The target is a bacterial antibiotic biosynthesis monooxygenase.

Target sequence: MLARTWRGVTKATDADAYQTYLEETGLKNYRATPGNLGAYCLRRVHGERAEFLLVTLWESMDAIRRFAGPSPEQAVFYPEDERFLIDKDLHVTHYEVPFASVAGAR

Starting minibinder sequence: MDEEYARYFERVFDENNIRYRKEYDGDSPFYVIRARDVSEEFLKKYVEPYTENGITYNRDGDIIRIWQASGPH

A model of the two together, with the target as the first chain:
Amino acid sequence: MLARTWRGVTKATDADAYQTYLEETGLKNYRATPGNLGAYCLRRVHGERAEFLLVTLWESMDAIRRFAGPSPEQAVFYPEDERFLIDKDLHVTHYEVPFASVAGAR
Amino acid sequence: MDEEYARYFERVFDENNIRYRKEYDGDSPFYVIRARDVSEEFLKKYVEPYTENGITYNRDGDIIRIWQASGPH
Repeated sequence: MLARTWRGVTKATDADAYQTYLEETGLKNYRATPGNLGAYCLRRVHGERAEFLLVTLWESMDAIRRFAGPSPEQAVFYPEDERFLIDKDLHVTHYEVPFASVAGAR
Repeated sequence: MDEEYARYFERVFDENNIRYRKEYDGDSPFYVIRARDVSEEFLKKYVEPYTENGITYNRDGDIIRIWQASGPH
């Protein structure tokens, strides 16, 4: 099992709108990709900024490539991302997940 | 890459005399061209207008890859 992580920052006042965008585009497309095992959207508001950390879970690098294409370490951005993001990871980070325990997602 | 975009890019490359290699990620085609064969204006005119459909590219030295992702991030 692999985790794919990406971090972006918006204005705090844009946090709710960007979260809705992430749910409508990111989550929908992750779940539609064969070999996706789940996703976490982490959000932190500090001062006038909101930080988002996406943690998506995958069976393999082949599953990640079905989503991200042939250069999986490169983050992909839609025009909506450019409208909201004031800081962002240009490259994603992949981790091995040797164990996980989740009591029940909401 | 969707067949519609594959046909579009092949037509654009042919019309602009750009050599390309068609490669596959599973069953999904993508394109490899030489960076020296295209300008920034070419990329802005023919590639960048379709980012809302997942079309993206990278540059690695003299290599440009053009593909379609399933979604952002």

Every structure and every change in binding described here is a computed prediction, and none is a measurement.

Problem. Binder Arg65, on the fourth strand, only grazes target Ser71. Would swapping the starting design for the Arg65→Lys candidate improve predicted binding?

Solution. No, it's a lateral change, and the starting design remains the running best. Lysine brushes target Pro70 and Ser71, while binder Trp67 loses its packing against target Gln74. Exchanging positive side chains at the rim probably matters little.

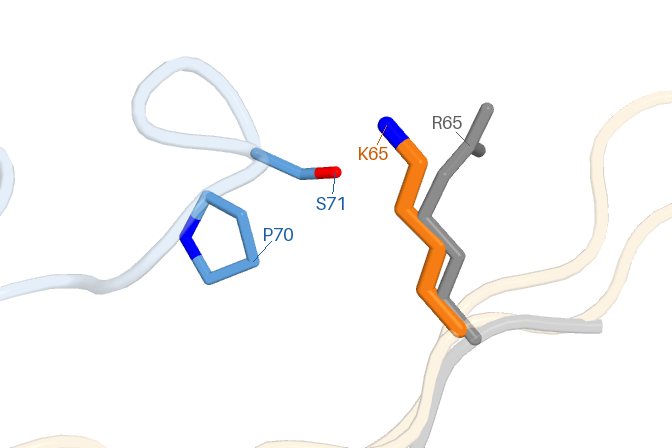
Arg65→Lys near target Pro70 and Ser71, with the old side chain gray, the new one orange and target residues blue. In every panel, a dashed line is a polar contact in that particular model; the discussion ignores those that don't recur across predictions.

Problem. Binder Trp67, on the same strand, lies against target Pro70, Ser71 and Gln74 and hydrogen-bonds to the backbone of target Ala68. Relative to the running best, would Trp67→Leu be expected to raise or lower binding?

Solution. Lower it, most likely, and by a lot. The candidate cannot be placed reliably on the target. Leucine presumably covers this target loop less well than a broad ring, and its side chain cannot hydrogen-bond.

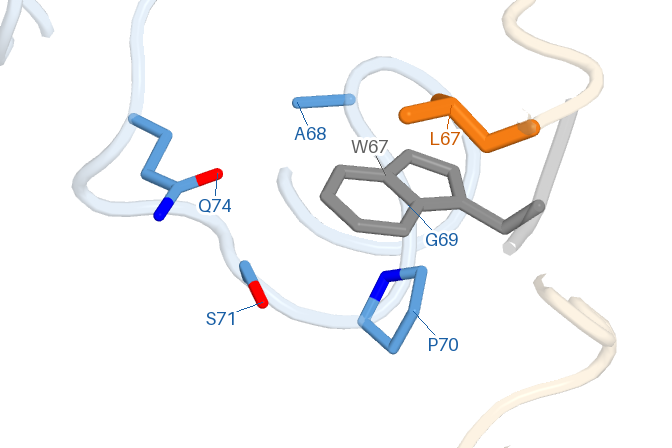
Trp67→Leu beside target Ala68, Pro70, Ser71 and Gln74.

Problem. Glu52, in a binder loop, rests on target Pro79. How does Glu52→Tyr affect predicted affinity?

Solution. There is no discernible effect, so glutamate stays. Tyrosine rests on the same proline, suggesting that this contact needs neither a negative charge nor a ring.

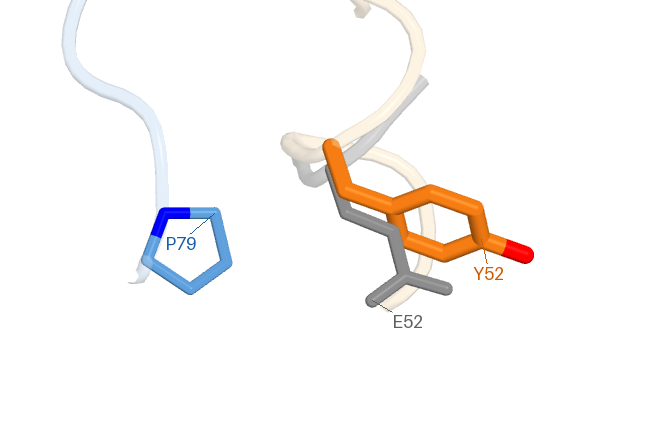
Glu52→Tyr next to target Pro79.

Problem. Binder Asp25 skims target Arg65, Gly69 and Pro70, binder Phe30 leans on that proline, and binder Arg65 grazes target Ser71. In the binder's tail, Ser70 hydrogen-bonds with target Asn29, Arg66 and Phe67. Would Asp25→Glu/Phe30→Leu/Arg65→Pro/Ser70→Gly improve on the running best?

Solution. No, a setback is predicted, with no dependable bound arrangement. Proline may disrupt the fourth strand and glycine may loosen the tail, but the blame cannot be assigned.

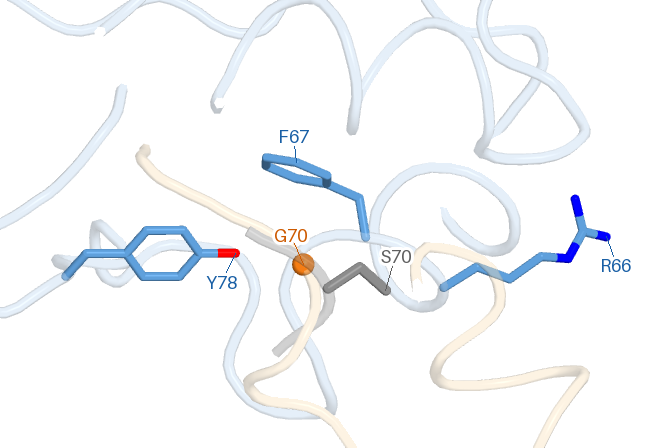
Ser70→Gly with target Arg66, Phe67 and Tyr78.

Problem. Binder Ala69, where the tail begins, sits against target Ala68 and Val76. Would Ala69→Leu be expected to raise or lower binding?

Solution. Lower it sharply, most likely. No convincing complex emerges. The space probably fits a methyl group and leaves too little room for leucine.

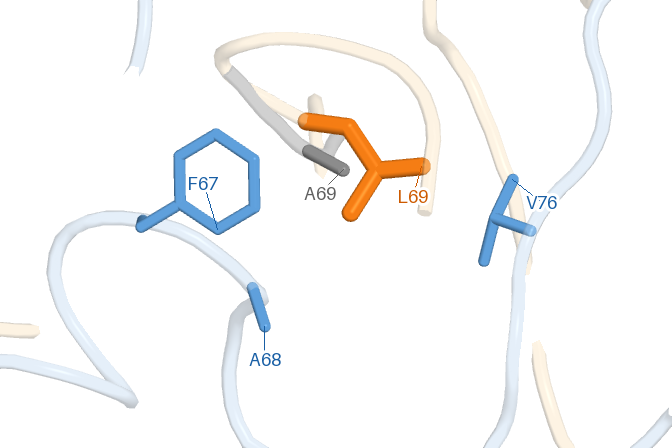
Ala69→Leu among target Phe67, Ala68 and Val76.

Problem. Binder Glu52 touches target Pro79. The binder's terminal His73 nestles against target Trp6, Leu54 and Phe77 and hydrogen-bonds to target Tyr18 and Asp81. What does Glu52→Lys/His73→Phe do to affinity?

Solution. Predicted affinity is about the same, and neither substitution is kept. Lysine still touches target Pro79. Phenylalanine keeps the backbone bonds to target Arg4 and Val76, loses histidine's side-chain bonds and reaches target Leu22, while binder Arg65 settles onto target Pro70. Added nonpolar contact may offset the lost polar bonds.

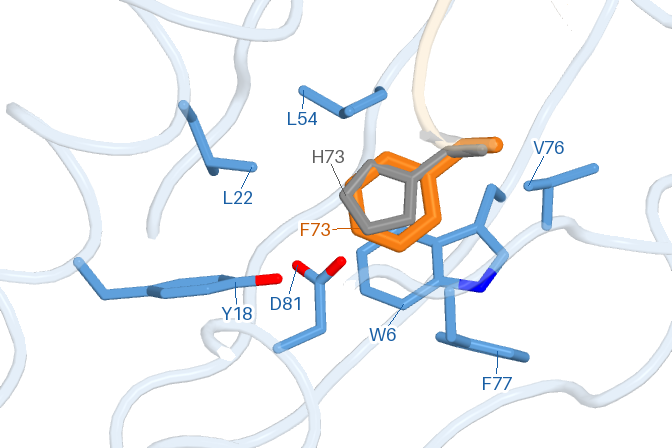
His73→Phe among target Trp6, Tyr18, Leu22, Leu54, Phe77 and Asp81.

Problem. Binder Tyr57, on the third strand, hydrogen-bonds through its backbone to target Gln74. Would switching to Tyr57→Thr improve predicted binding?

Solution. No, it's a sideways move, and tyrosine stays. The bond survives, as one would expect of a backbone contact. Nearby, binder Asn58 gains packing against target Ser71, and binder Trp67 loses its packing against target Gln74.

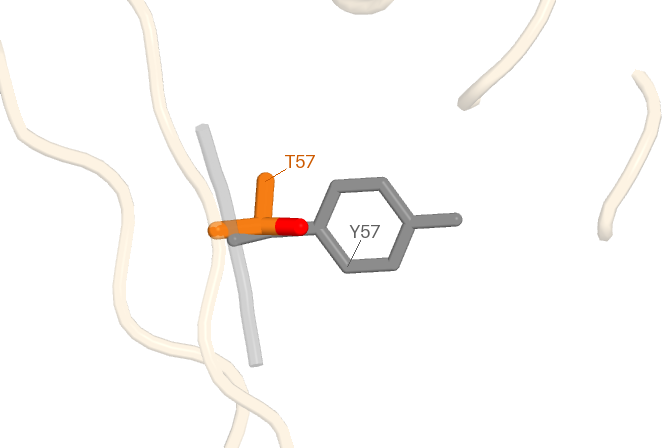
Tyr57→Thr, with no target residue close enough to be drawn.

Problem. Binder Thr51, in a loop, lightly touches target Phe77, Tyr78 and Pro79. Binder Trp67 covers the target loop around Pro70 and bonds to the backbone of target Ala68. Would Thr51→Ala/Trp67→Tyr be expected to raise or lower binding?

Solution. Raise it, most likely, and this becomes the running best. Alanine settles against target Pro79. Tyrosine gives up the bond to target Ala68, bonds to target Gln74 instead and lies along target Gly69, Pro70 and Ser71. Binder Asn58 trades its bond to that serine for packing. Either new side chain may fit more snugly, but neither is tested alone.

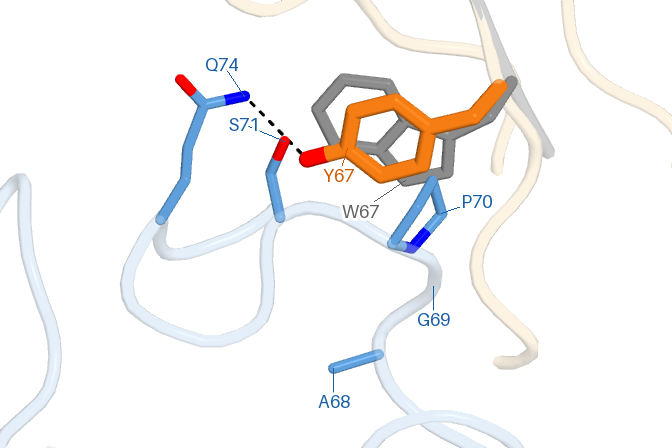
Trp67→Tyr beside target Ala68, Gly69, Pro70, Ser71 and Gln74.

Problem. Binder Ser70 bonds with target Asn29, Arg66 and Phe67, and binder His73 occupies the pocket by target Trp6. What is the effect of Ser70→Ile/His73→Val on affinity?

Solution. Predicted affinity decreases greatly. Isoleucine loses the bonds to target Asn29 and Arg66. Valine still meets target Trp6 and Phe77 but no longer Tyr18, Leu54 or Asp81. An underfilled pocket is a plausible cause, although isoleucine may contribute.

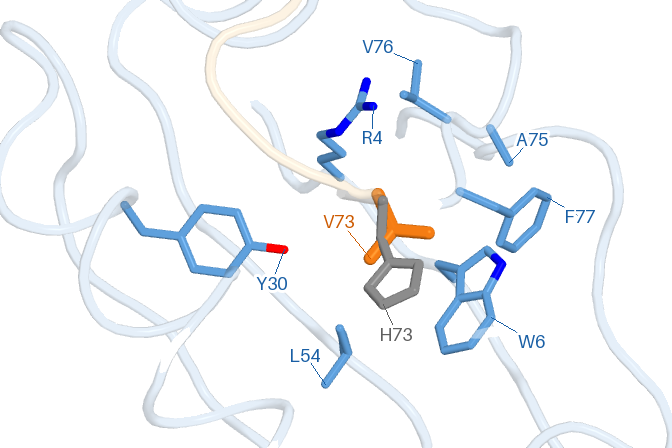
His73→Val with target Arg4, Trp6, Leu54, Val76 and Phe77.

Problem. Binder Asn58 touches target Ser71 and bonds to target Gln74, while binder Gln68 brushes target Gly69. In the binder's tail, Ser70 bonds with target Asn29, Arg66 and Phe67, and Pro72 rests against target Thr25 and Tyr78. Would Asn58→Ala/Gln68→Ser/Ser70→Gln/Pro72→Val improve on the running best?

Solution. No, it's a predicted setback. The side-chain bonds from binder positions 58 and 70 to target Gln74 and Arg66 disappear, while the new serine still only brushes target Gly69. Valine keeps proline's neighbors and adds backbone bonds to target Thr25 and Tyr30, but these apparently do not make up for the losses.

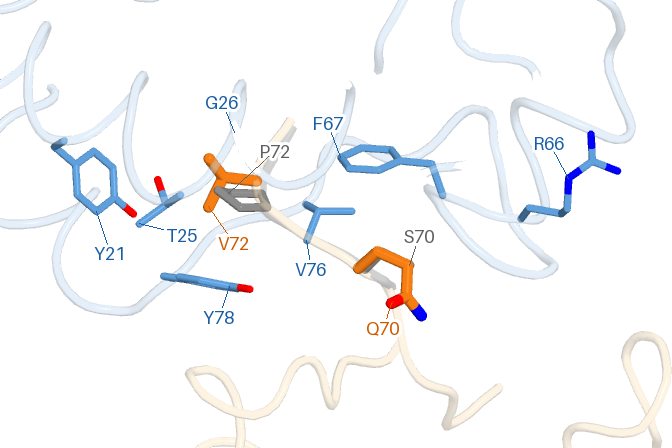
Pro72→Val and Ser70→Gln near target Thr25, Arg66, Phe67 and Tyr78.

Problem. Binder Phe30 leans on target Pro70, and binder Thr56 skims target Gln74 and Val76. Binder Pro72 meets target Thr25 and Tyr78, with binder His73 in its pocket. Would Phe30→Gly/Thr56→Pro/Pro72→Arg/His73→Val be expected to raise or lower binding?

Solution. Lower it severely, most likely. Without a trustworthy placement, the new contacts are unknown. Stripping the ring from the second strand while remodelling the tail could remove several supports at once.

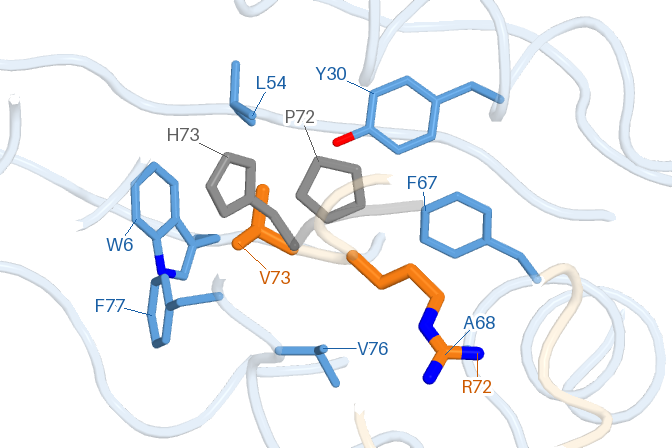
His73→Val and Pro72→Arg with target Trp6, Leu54, Val76 and Phe77.

Problem. Binder Asp25 now presses on target Arg65 and Pro70. Binder Asn58, Ser70 and His73 make side-chain bonds to target Gln74, Arg66 and Asp81, respectively. How does Asp25→Gln/Asn58→Gln/Ser70→Thr/His73→Met affect affinity?

Solution. Computed affinity decreases steeply, and the binding geometry is uncertain. Hydrogen bonds depend on reach and angle, so even mild-looking substitutions may be costly together.

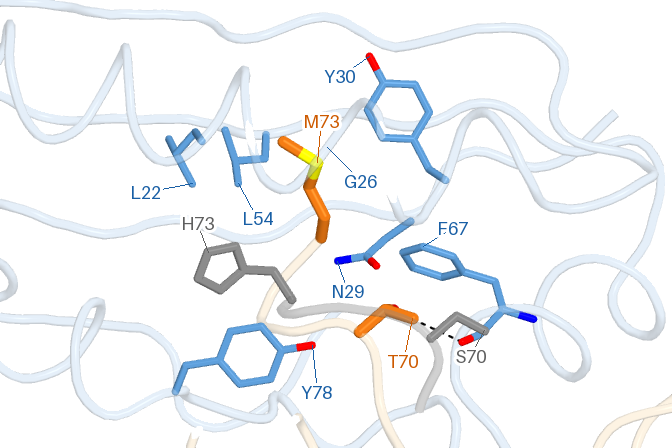
His73→Met and Ser70→Thr near target Leu22, Asn29, Leu54 and Phe67.

Problem. Binder Tyr57 and Tyr67 both bond to target Gln74, and the latter also covers target Gly69, Pro70 and Ser71. Would adopting Tyr57→Ser/Tyr67→Ala improve predicted binding?

Solution. No, it's a major setback, with no reliable complex. Since position 57 tolerates threonine and position 67 fares badly with leucine, the missing ring at 67 is the likelier cause, though it is not isolated here.

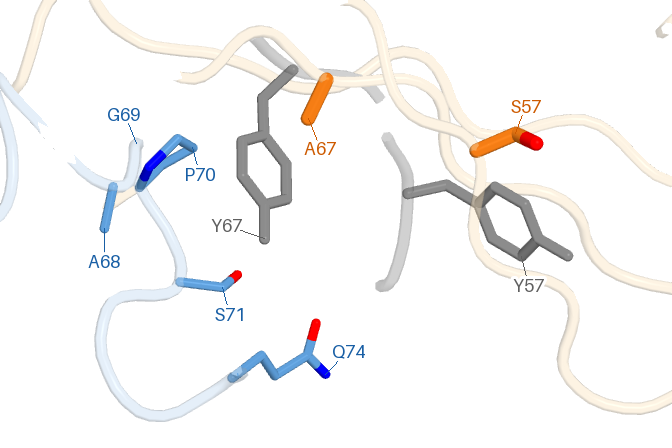
Tyr67→Ala and Tyr57→Ser with target Gly69, Pro70, Ser71 and Gln74.

Problem. Binder Asp25 and Tyr67 both touch target Pro70, binder Ala51 meets target Pro79, and binder Gly71 passes lightly by target Asn29, Phe67, Val76 and Tyr78. Would Asp25→Glu/Ala51→Leu/Tyr67→Arg/Gly71→Ser be expected to raise or lower binding?

Solution. Lower it greatly, most likely, and where the candidate would sit is unclear. Losing the aromatic ring is again a suspect, as is added bulk at binder positions 51 and 71.

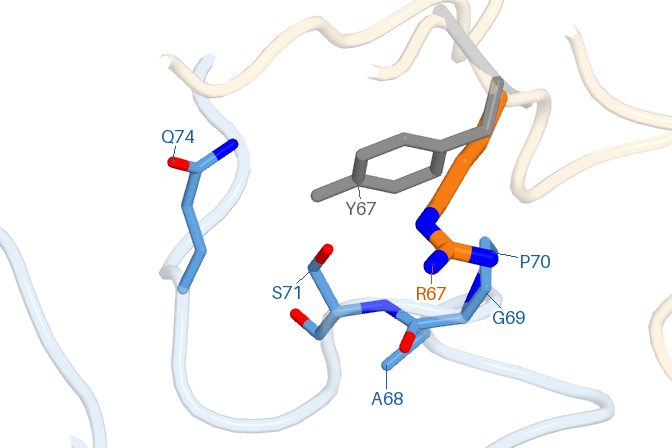
Tyr67→Arg, laid onto the earlier design's pose, beside target Gly69, Pro70, Ser71 and Gln74.

Problem. Binder Asp25, on the first strand, lies against target Arg65 and Pro70. What does Asp25→Glu alone do to affinity?

Solution. Predicted affinity increases, and the substitution joins the running best. Glutamate keeps the contact with target Arg65 but leaves the proline, and binder Asn58 regains its bond to target Ser71. The longer acid may suit the positive arginine better. The earlier losing candidates that carry this substitution show how a group can conceal a useful member.

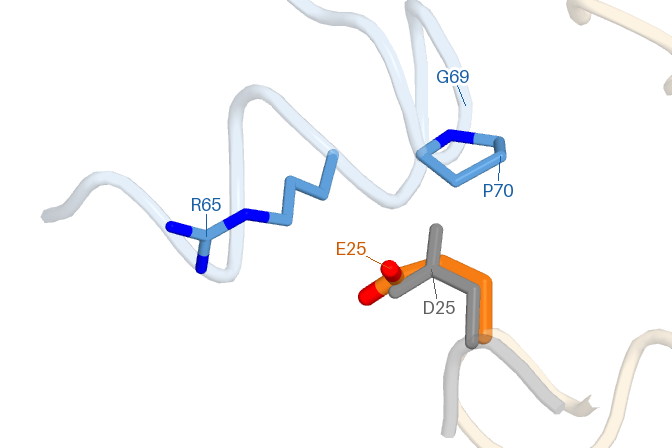
Asp25→Glu near target Arg65, Gly69 and Pro70.

Problem. Binder Pro72 rests against target Thr25 and Tyr78. Would swapping the running best for the Pro72→Tyr candidate improve predicted binding?

Solution. No, it's a large setback. Tyrosine lies against target Val76, Phe77 and Tyr78. Binder Ser70 loses its bond to target Asn29, and binder His73 loses its bond to target Tyr18 and its packing against target Asp81. The bulky ring seems to pull its neighbors out of position.

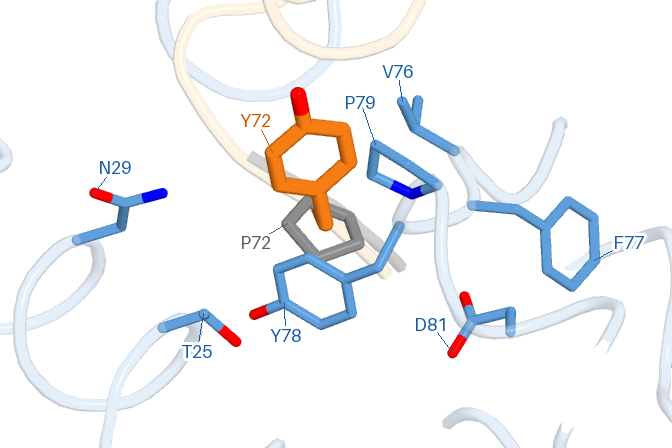
Pro72→Tyr among target Thr25, Asn29, Val76, Phe77 and Tyr78.

Problem. Binder Phe30 leans on target Pro70, binder Asn53 lies in a loop without steady target contact, and binder Arg65 grazes target Ser71. Binder Ser70 bonds with target Asn29, Arg66 and Phe67. Would Phe30→Tyr/Asn53→His/Arg65→Lys/Ser70→Lys be expected to raise or lower binding?

Solution. Raise it, most likely, and all four are kept. Binder Tyr30 and Lys65 both lie against target Pro70, and binder His53 brushes target Tyr78. Binder Lys70 retains the backbone bonds to target Asn29 and Phe67 and replaces the bond to target Arg66 with packing. Broader packing may explain the gain, but no single substitution can claim it, and Arg65→Lys alone is neutral in the starting design.

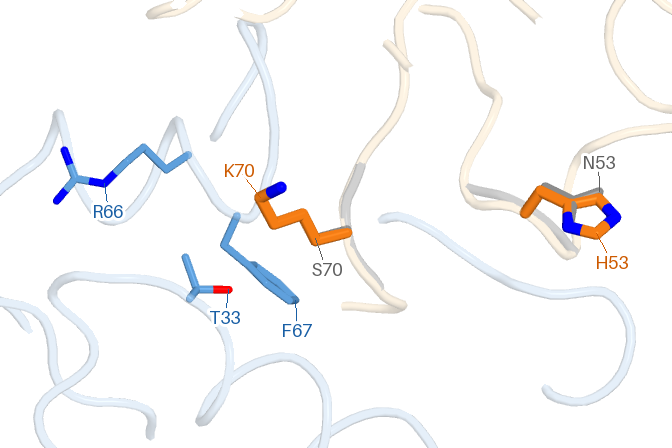
Ser70→Lys and Asn53→His with target Thr33, Arg66 and Phe67.

The overall best carries Asp25→Glu/Phe30→Tyr/Thr51→Ala/Asn53→His/Arg65→Lys/Trp67→Tyr/Ser70→Lys and is predicted to bind far better than the starting design.

Final sequence: MDEEYARYFERVFDENNIRYRKEYEGDSPYYVIRARDVSEEFLKKYVEPYAEHGITYNRDGDIIKIYQAKGPH

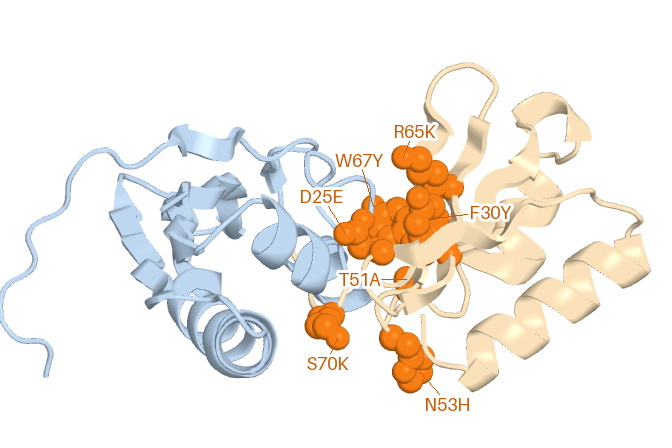
The final complex, with the target pale blue, the binder pale orange and side chains that differ from the start as orange spheres.

The predictions favor a binder that holds this target in two main places. Against the target loop from Gly69 to Gln74, they favor an aromatic ring that can hydrogen-bond at binder position 67, supported by binder Asn58 and a ring at 30. Beside it, glutamate at binder position 25 meets target Arg65. In the binder's tail, they favor small alanine at 69, compact proline at 72 and a ring at 73 to fill the pocket lined by target Trp6, Leu54 and Phe77, with histidine retained and phenylalanine apparently tolerated. Binder position 70 accepts serine or lysine, both of which keep the backbone bonds to target Asn29 and Phe67.

Alanine at binder position 51 fits against target Pro79, and binder positions 52 and 57 allow some variety. The clearest things to avoid are leucine at 67 or 69 and tyrosine at 72, each predicted to be very costly alone. Valine at 73 and prolines within the binder's strands also look unfavorable, although that evidence comes only from combined substitutions.